# Redesigning a Two-Helix Interface on a Receiver Domain

The target is a response regulator receiver domain from Desulfobacterales, part of a family that relays signals in bacteria. The binder is a small helical protein of 68 residues. These binding calls, and the structures behind them, are computed; nothing here has been measured.

Target sequence: MDENNLQILVVDDDPEIVETISGMAELTGHEVTPFTDPYRAIQYFIKKPSDLVLTDLNMPHIDGFEMIKQMMSRRRTTRFILITGEKNSTTVFQARNLNVSELFFKPITFDQLEPAIDRVYKQKLYWVEKLKEVSRKTN

Starting binder sequence: SPLVEMIVALMKAGYTKAAVMKELAKMVKEEAKQGGDIKELRREAQRQFEVAMEQWKAEEAKKNLKNN

Folding the sequences together gives this model.
């Protein structure tokens, strides 16, 4: 198992959507943990912060923006991709104001999702290499 | 297709889509070690999965009609 693989959290209250998105993410070869309950997703994240969160906006008990804010307060380097049925300008402005990495409107395809995950992965690898560069210089 | 038949068999056995895709990812990774473009292999695996889902759903629909 590659230690640099992404830890990906998938959150959506619809079990069929979670299964579909998680399957696409699994096919990219990263570690995937699905949740249909945003409160359980937050509890998991606090114990094991993820590299990437794929989340819906519209969920019972807590909206996706509030969940993102709570996760960001815990770990600032986590990247977020919003996958939502909320197709309106307010959603776009809110996602941008939170620095959500990417926003997709449902339905999402593998041809959209795989490159988005790969962009996050390449950014993680970039910083891993920078840390290695500093370690070699201090030796 | 042997891959489509394997995927259909796994779905019939009650595996989730995510579990099947995790196994496909392992097979794609092993195939990529022997050469080839991993992104193209993933896209082909996704296509085969979609074919298998159509076949599995069609077989389930026939089974339900016969049981009714």
């Amino acid at each position: 198992m590659d230690e640099n693989n992404l830890q990906i959290l998938v959150v959506d209250d619809d079990p069929e959507i979670v299964e579909t998105i998680s399957g696409m993410a699994e096919l990219t070869g990263h570690e995937v943990t699905p949740f249909t309950d945003p409160y359980r997703a937050i509890q998991y994240f606090i114990k094991k912060p993820s590299d990437l969160v794929l989340t819906d906006l519209n969920m019972p008990h807590i909206d996706g923006f509030e969940m993102i804010k709570q996760m960001m307060s815990r770990r600032r380097t986590t990247r977020f991709i919003l996958i939502t049925g909320e197709k309106n300008s307010t959603t776009v402005f809110q996602a941008r104001n939170l620095n959500v990495s990417e926003l997709f409107f449902k339905p999402i395809t593998f041809d959209q999702l795989e490159p988005a995950i790969d962009r996050v992965y390449k950014q993680k690898l970039y910083w891993v290499e920078k840390l290695k560069e500093v370690s070699r210089k201090t030796n | 297709s042997p891959l489509v038949e394997m995927i259909v068999a796994l779905m019939k056995a009650g595996y989730t889509k995510a579990a099947v895709m995790k196994e496909l990812a392992k097979m794609v990774k092993e195939e990529a070690k022997q050469g080839g473009d991993i992104k193209e292999l993933r896209r082909e695996a996704q296509r085969q999965f979609e074919v298998a889902m159509e076949q599995w759903k069609a077989e389930e629909a026939k089974k339900n009609l016969k049981n009714n």

The site poses a mixed chemical problem. The target offers a greasy patch, M24, L27 and F110, ringed by acidic residues: E19, E26, D111, E114 and D118. A binder must cover the patch while answering all that negative charge. The starting binder does so with two helices. On helix 2, K17, A18, M21, K22 and A25 lie along the target's 19–27 stretch. On helix 3, K39, R42 and R43 form salt bridges with the target's D118, E114 and D111 respectively, and Q46 rests on F110.

Each mutant below is built from the parent, the best design so far. A mutant that is predicted to bind better becomes the new parent; otherwise the parent stays.

## Q to F at position 46

Scoring Q to F at position 46 suggests better binding to the target, so the mutant becomes the parent. In helix 3, Q46 touches only the target's F110. F46 still covers F110 and also reaches M24 and L27. The likely reason is that a large aromatic side chain suits this greasy patch better than a polar amide does.

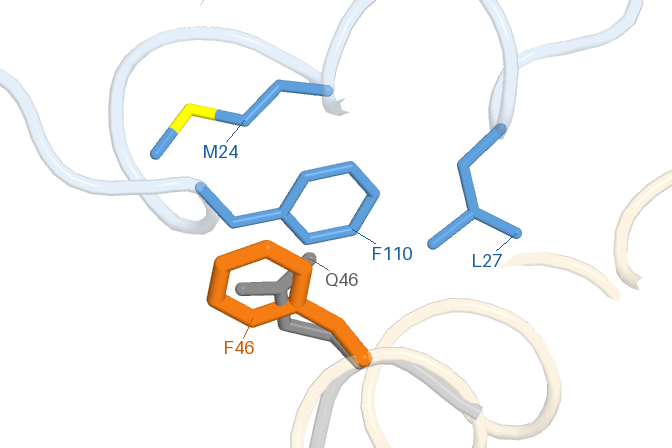
Q46F on the binder, with the old side chain in gray, the new one in orange and the target's M24, L27 and F110 in blue. Each close-up shows one of several predicted models, with close polar atoms joined by dashes; the text goes by what most predictions agree on, which may be fewer bonds.

## K to I at 17, K to E at 39, R to D at 42

Probably, the joint change of K17 to I, K39 to E and R42 to D leaves the binder binding the target far less tightly, by prediction. The parent stays. Its K17 lies against the target's E19, K39 pairs with D118, and R42 pairs with E114 while its side chain hydrogen-bonds to the backbone of T28. The mutant's interface is not predicted reliably, so its new contacts can't be read. Two acids now face an acidic surface, and repulsion is a reasonable suspect.

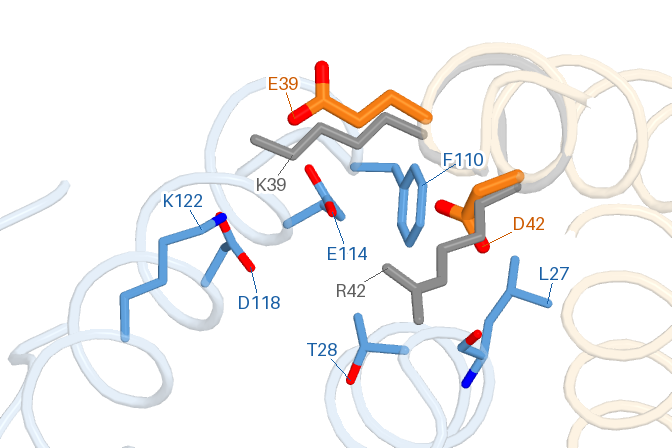
R42D and K39E laid onto the earlier design's pose, near the target's L27, T28, F110, E114, D118 and K122.

## K to E at 22, R to K at 43, A to M at 45

As a result of changing K22 to E, R43 to K and A45 to M, predicted affinity toward the target is lost by a wide margin, and the parent is kept. In the parent, K22 just grazes the target's E26, A45 just grazes L27, and R43 does more, pairing with D111 and lying on F110. No trustworthy placement emerges for the mutant. E22 would bring like charge toward E26, which may contribute, but the three changes can't be separated.

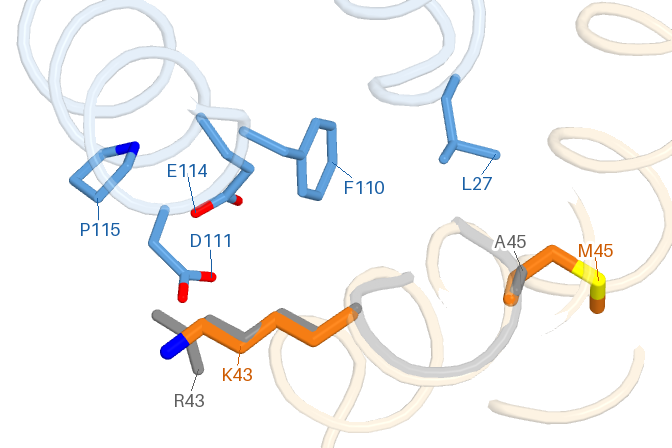
R43K and A45M laid onto the earlier design's pose, near the target's L27, F110, D111, E114 and P115.

## L to W at 24, R to M at 42, A to I at 45

For the mutant with L24 changed to W, R42 to M and A45 to I, predicted affinity for the target falls far below the parent's, so the parent stands. L24 and A45 both make only light contact with the target's L27, while R42 holds E114, T28 and F110. The mutant's own contacts can't be read with confidence. W and I are bulkier than the residues they replace, and may simply crowd the space near L27.

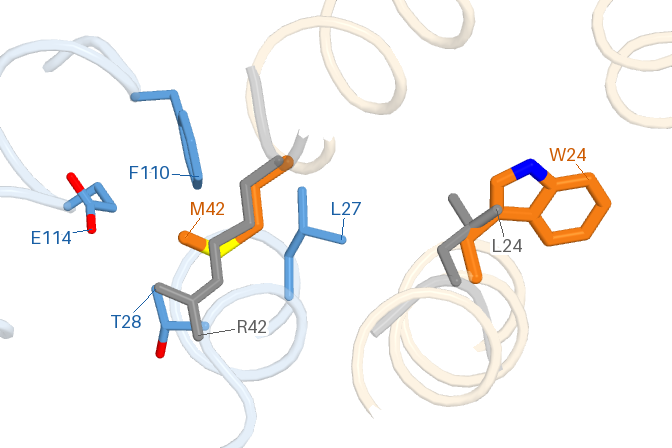
R42M and L24W on the binder, near the target's L27, T28, F110 and E114.

## K to Y at 17, A to G at 25, R to M at 42

When K17 becomes Y, A25 becomes G and R42 becomes M, contact with the target should strengthen, and this mutant is the new parent. Y17 spreads over the target's E19, T20 and G23, and its backbone hydrogen-bonds to E19, as A18's backbone now does too. G25 touches E26 and L27 only lightly. M42 gives up the salt bridge with E114 but still lies against T28, F110 and E114. The broad contact of the Y ring may help, though the gain belongs to the set. M42 also appears in the previous failed mutant, so its effect seems to depend on its companions.

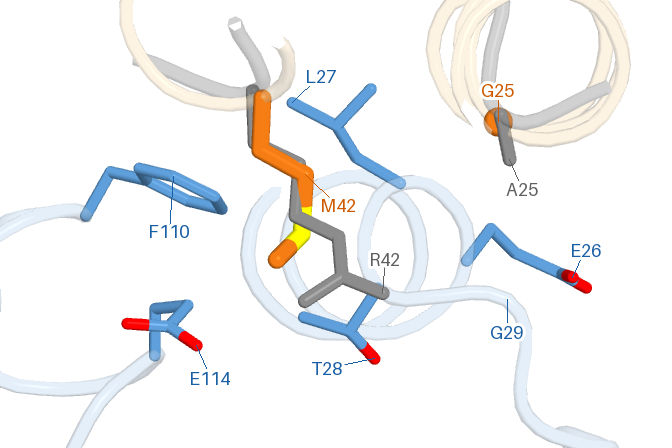
R42M and A25G on the binder, near the target's E26, L27, T28, G29, F110 and E114.

## M to G at 21, I to R at 38, V to E at 51

Scoring the trio of M21 to G, I38 to R and V51 to E suggests better binding to the target, and the mutant is carried forward as the parent. M21 rests on the target's G23 and L27; G21 has no side chain to do so, but its backbone hydrogen-bonds with L27's backbone. I38 touches nothing steadily, whereas the R38 side chain hydrogen-bonds to the backbone of T28. Position 51 makes no steady contact before or after. L24 and M42 now rest on L27, while K39 packs less against E114 and D118. The new polar link from R38 is a plausible contributor, not a proven one.

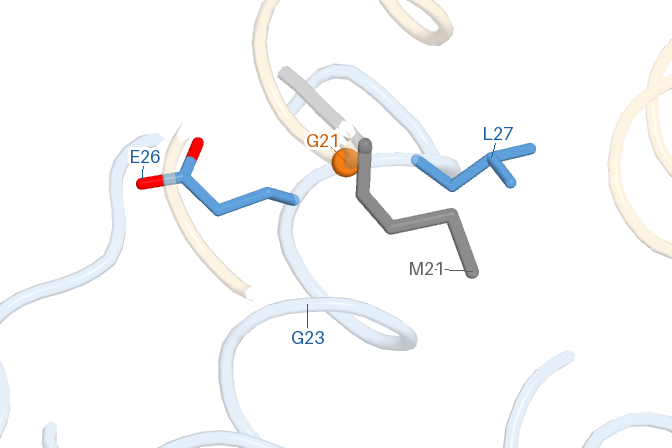
M21G on the binder, near the target's G23, E26 and L27.

## Q to S at position 34

Probably, Q to S at position 34 leaves the binder binding the target just as tightly, by prediction, and the parent is unchanged. Neither Q34 nor S34, in helix 2, has a steady contact with the target, which fits the flat result.

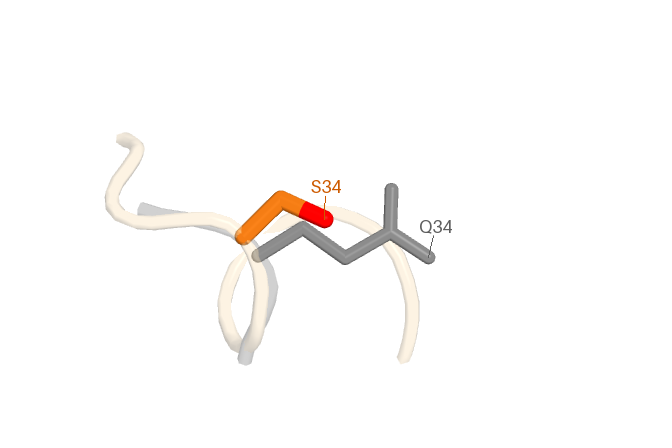
Q34S on the binder, where no target residue is close enough to be drawn.

## L to E at 24, K to P at 29, R to Y at 38

As a result of changing L24 to E, K29 to P and R38 to Y, a large share of predicted affinity toward the target is lost. The parent remains, with L24 on the target's L27, K29 brushing D2 and N5, and R38 bonded to T28's backbone. The mutant's interface is too uncertain to read. E24 puts a charge where a greasy side chain meets L27, a likely but unisolated cost.

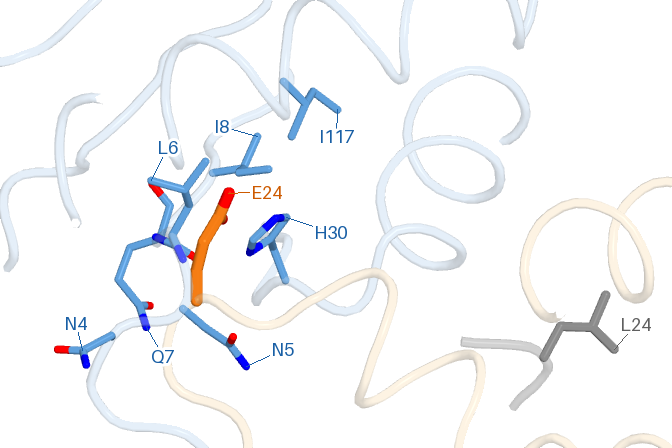
L24E laid onto the earlier design's pose, near the target's N4, N5, L6, Q7, I8, H30 and I117.

## K to R at 22, A to V at 45, F to H at 49

For the mutant with K22 changed to R, A45 to V and F49 to H, predicted affinity for the target falls relative to the parent, which stays in place. R22 gains a salt bridge with the target's E26, K29 gains one with D2, and R43 now lies on F110. V45 grazes L27 much as A45 does, but H49 loses F49's light touch there, and L24 and M42 come away from L27 too. Lost greasy contact may outweigh the added charge pairing.

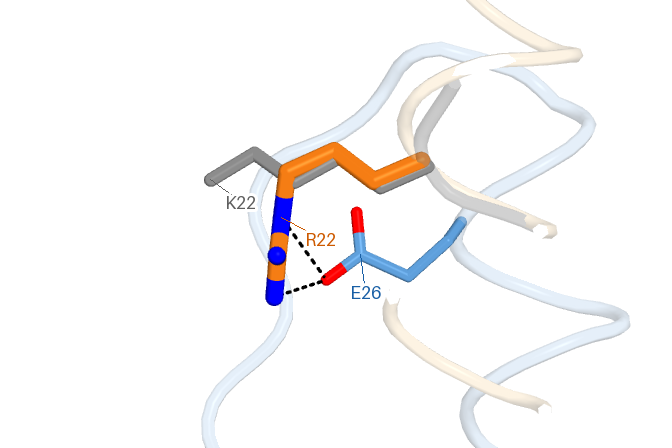
K22R on the binder, near the target's E26.

## K to N at 22, G to E at 25, K to H at 39

When K22 becomes N, G25 becomes E and K39 becomes H, contact with the target should weaken severely, so the parent is retained. There, K22 lies on the target's E26, G25 skims E26 and L27, and K39 pairs with both E114 and D118. The mutant's contacts are not predicted dependably. Together the changes cut positive charge and add a negative one opposite an acidic surface, which probably hurts.

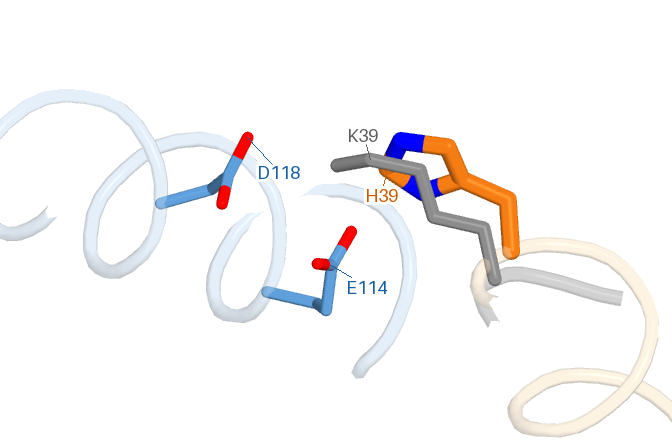
K39H laid onto the earlier design's pose, near the target's E114 and D118.

## Y to Q at 17, G to L at 21, E to L at 31

Scoring Y17 to Q, G21 to L and E31 to L together suggests essentially unchanged binding to the target, and the parent stays. Q17 keeps to the target's E19, with a backbone hydrogen bond, but loses T20 and G23. L21 trades G21's backbone bond for side-chain contact with G23 and L27. Position 31 touches nothing steadily in either design. K39 packs on E114 again, while L24 leaves L27. Gains and losses may roughly cancel.

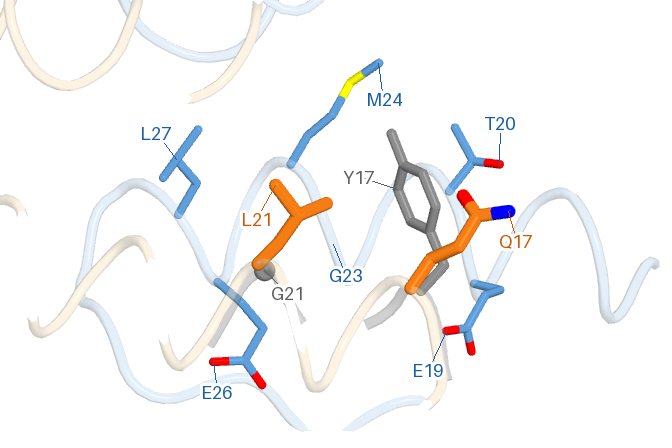
Y17Q and G21L on the binder, near the target's E19, T20, G23, M24, E26 and L27.

## G to L at position 21

Probably, G to L at position 21 leaves the binder binding the target about as tightly as the parent, by prediction, so the parent does not change. This mutant isolates one change from the previous trio. Again L21 rests on the target's G23 and L27, the backbone bond with L27 disappears, and L24 leaves L27. Greasy contact seems to make up for the lost hydrogen bond.

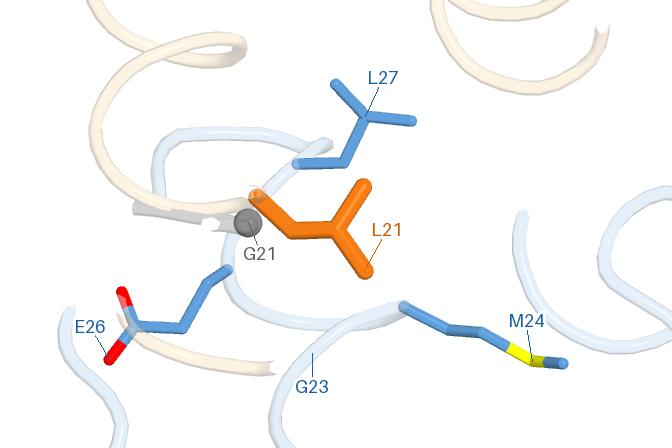
G21L on the binder, near the target's G23, M24, E26 and L27.

## K to Y at 39, M to E at 42, R to K at 43

As a result of changing K39 to Y, M42 to E and R43 to K, predicted affinity toward the target is lost, and heavily. The parent is kept. Y39 hydrogen-bonds to the target's D111 and lies on E114, but K39's salt bridges with E114 and D118 are gone. E42 still covers L27 and F110, yet sits near E114 with the same charge. K43 barely meets D111, which R43 pairs with, and T16 loses its hydrogen bond to E19. Poorer charge matching is the natural inference for the set.

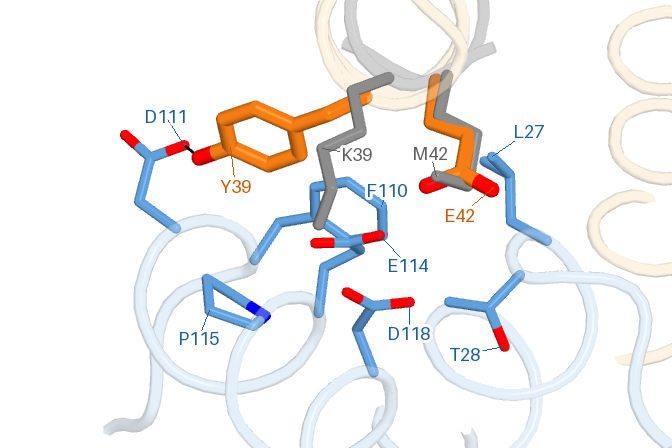
M42E and K39Y on the binder, near the target's L27, T28, F110, D111, E114, P115 and D118.

## G to A at 25, F to H at 46, N to H at 64

For the mutant with G25 changed to A, F46 to H and N64 to H, predicted affinity for the target falls relative to the parent, which remains. H46 meets the same target residues as F46: M24, L27 and F110. A25 adds contact with L27, R43 adds F110, and position 64 is idle in both designs. On the other side, T16 loses its hydrogen bond to E19, and Y17 loses T20 and G23. H is more polar than F, a poorer match for the greasy patch, though this mutant can't isolate that effect.

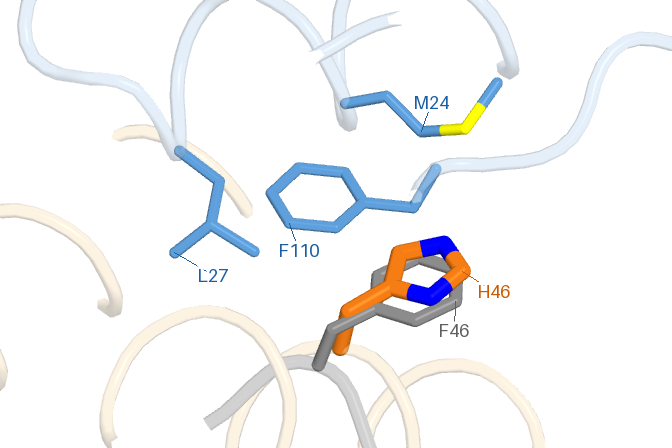
F46H on the binder, near the target's M24, L27 and F110.

## Y to F at 17, G to A at 25, M to Q at 42

When Y17 becomes F, G25 becomes A and M42 becomes Q, contact with the target should weaken greatly, and the parent holds its place. F17 keeps the target's E19 but not T20 or G23. A25 rests on L27. Q42 retains only F110, where M42 also covers L27, T28 and E114. L24 leaves L27, and K39 loses its salt bridge with E114. Swapping greasy M for polar Q may be part of the cost.

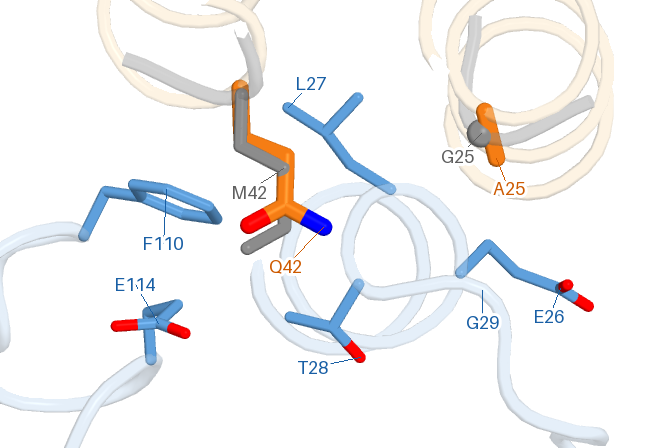
M42Q and G25A on the binder, near the target's E26, L27, T28, G29, F110 and E114.

## T to V at 16, K to R at 22, K to M at 29

Scoring T16 to V, K22 to R and K29 to M together suggests much poorer binding to the target, so the parent is retained. In it, T16 hydrogen-bonds to the target's E19, K22 lies on E26, and K29 brushes D2 and N5. The mutant's interface can't be placed with confidence. V has no hydroxyl to replace T16's hydrogen bond, which may matter here.

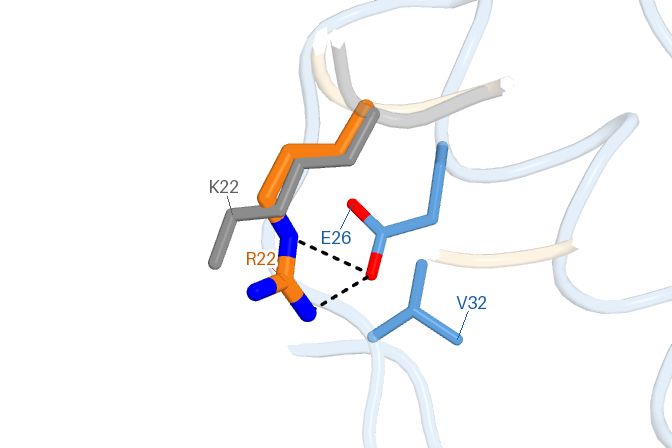
K22R on the binder, near the target's E26 and V32.

## F to I at position 49

Probably, F to I at position 49 leaves the binder binding the target less tightly, by prediction, and the parent stays. Both F49 and I49 only skim the target's L27. The differences lie nearby: A45 moves onto L27, while L24 and M42 come off it. I lacks F's aromatic ring and may support these neighbors less well, but the contacts alone don't settle the cause.

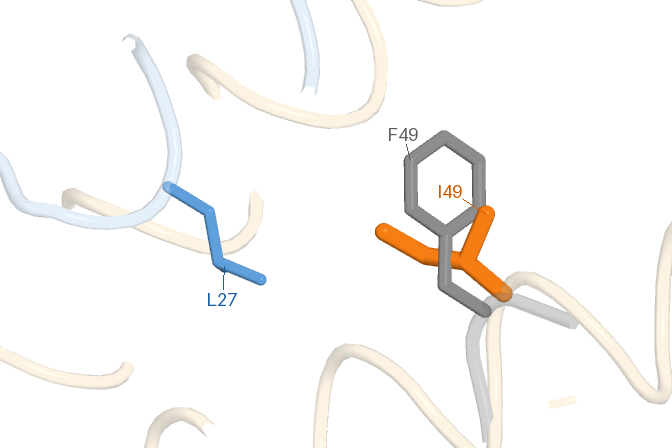
F49I on the binder, near the target's L27.

## The resulting design

The best design is the parent that emerges from the M21G, I38R and V51E mutant. It also carries Q46F, K17Y, A25G and R42M, and it is predicted to bind far better than the starting design.

Final binder sequence: SPLVEMIVALMKAGYTYAAVGKELGKMVKEEAKQGGDRKELMREAFRQFEEAMEQWKAEEAKKNLKNN

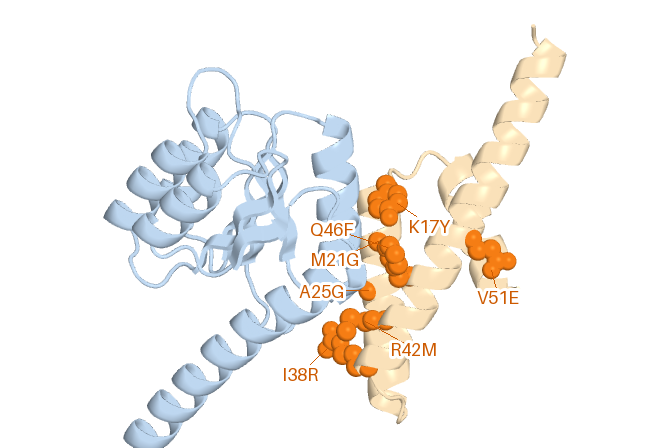
The whole final complex, with the target in pale blue, the binder in pale orange and the side chains that differ from the start as orange spheres.

## What this target wants from a binder

The predictions favor a greasy center with a positive rim. At the center, position 46 wants a large aromatic: F beats Q in a clean comparison, and H appears only in a weaker mixture. Position 49 favors F over I, also cleanly, even though it hardly touches the target. Position 42 does well with M in the final setting; D, E and Q there all belong to mutants predicted to be far worse. L is the safest choice at 24, since W and E occur only in failed sets.

Around the rim, K39 and R43 answer the target's E114, D118 and D111. Every replacement tried at either position comes in a mutant with a large predicted loss, though never alone. R38 arrives with a gain and links to T28's backbone, and T16 is worth keeping for its hydrogen bond to E19. At 22, K is the safe choice, as R, despite its positive charge, appears only in weaker mixtures.

Some positions are more forgiving. G and L are predicted to be equivalent at 21, and Q34 can become S at no expected cost. Y17 comes in with a gain, yet Q there, alongside L21, holds level.

Above all, the predictions advise against placing acids opposite this acidic surface, and against adding bulk at position 45, where M, I and V all appear only in weaker mutants. Those warnings rest mostly on combined changes, so single changes at these positions would be the most informative next test.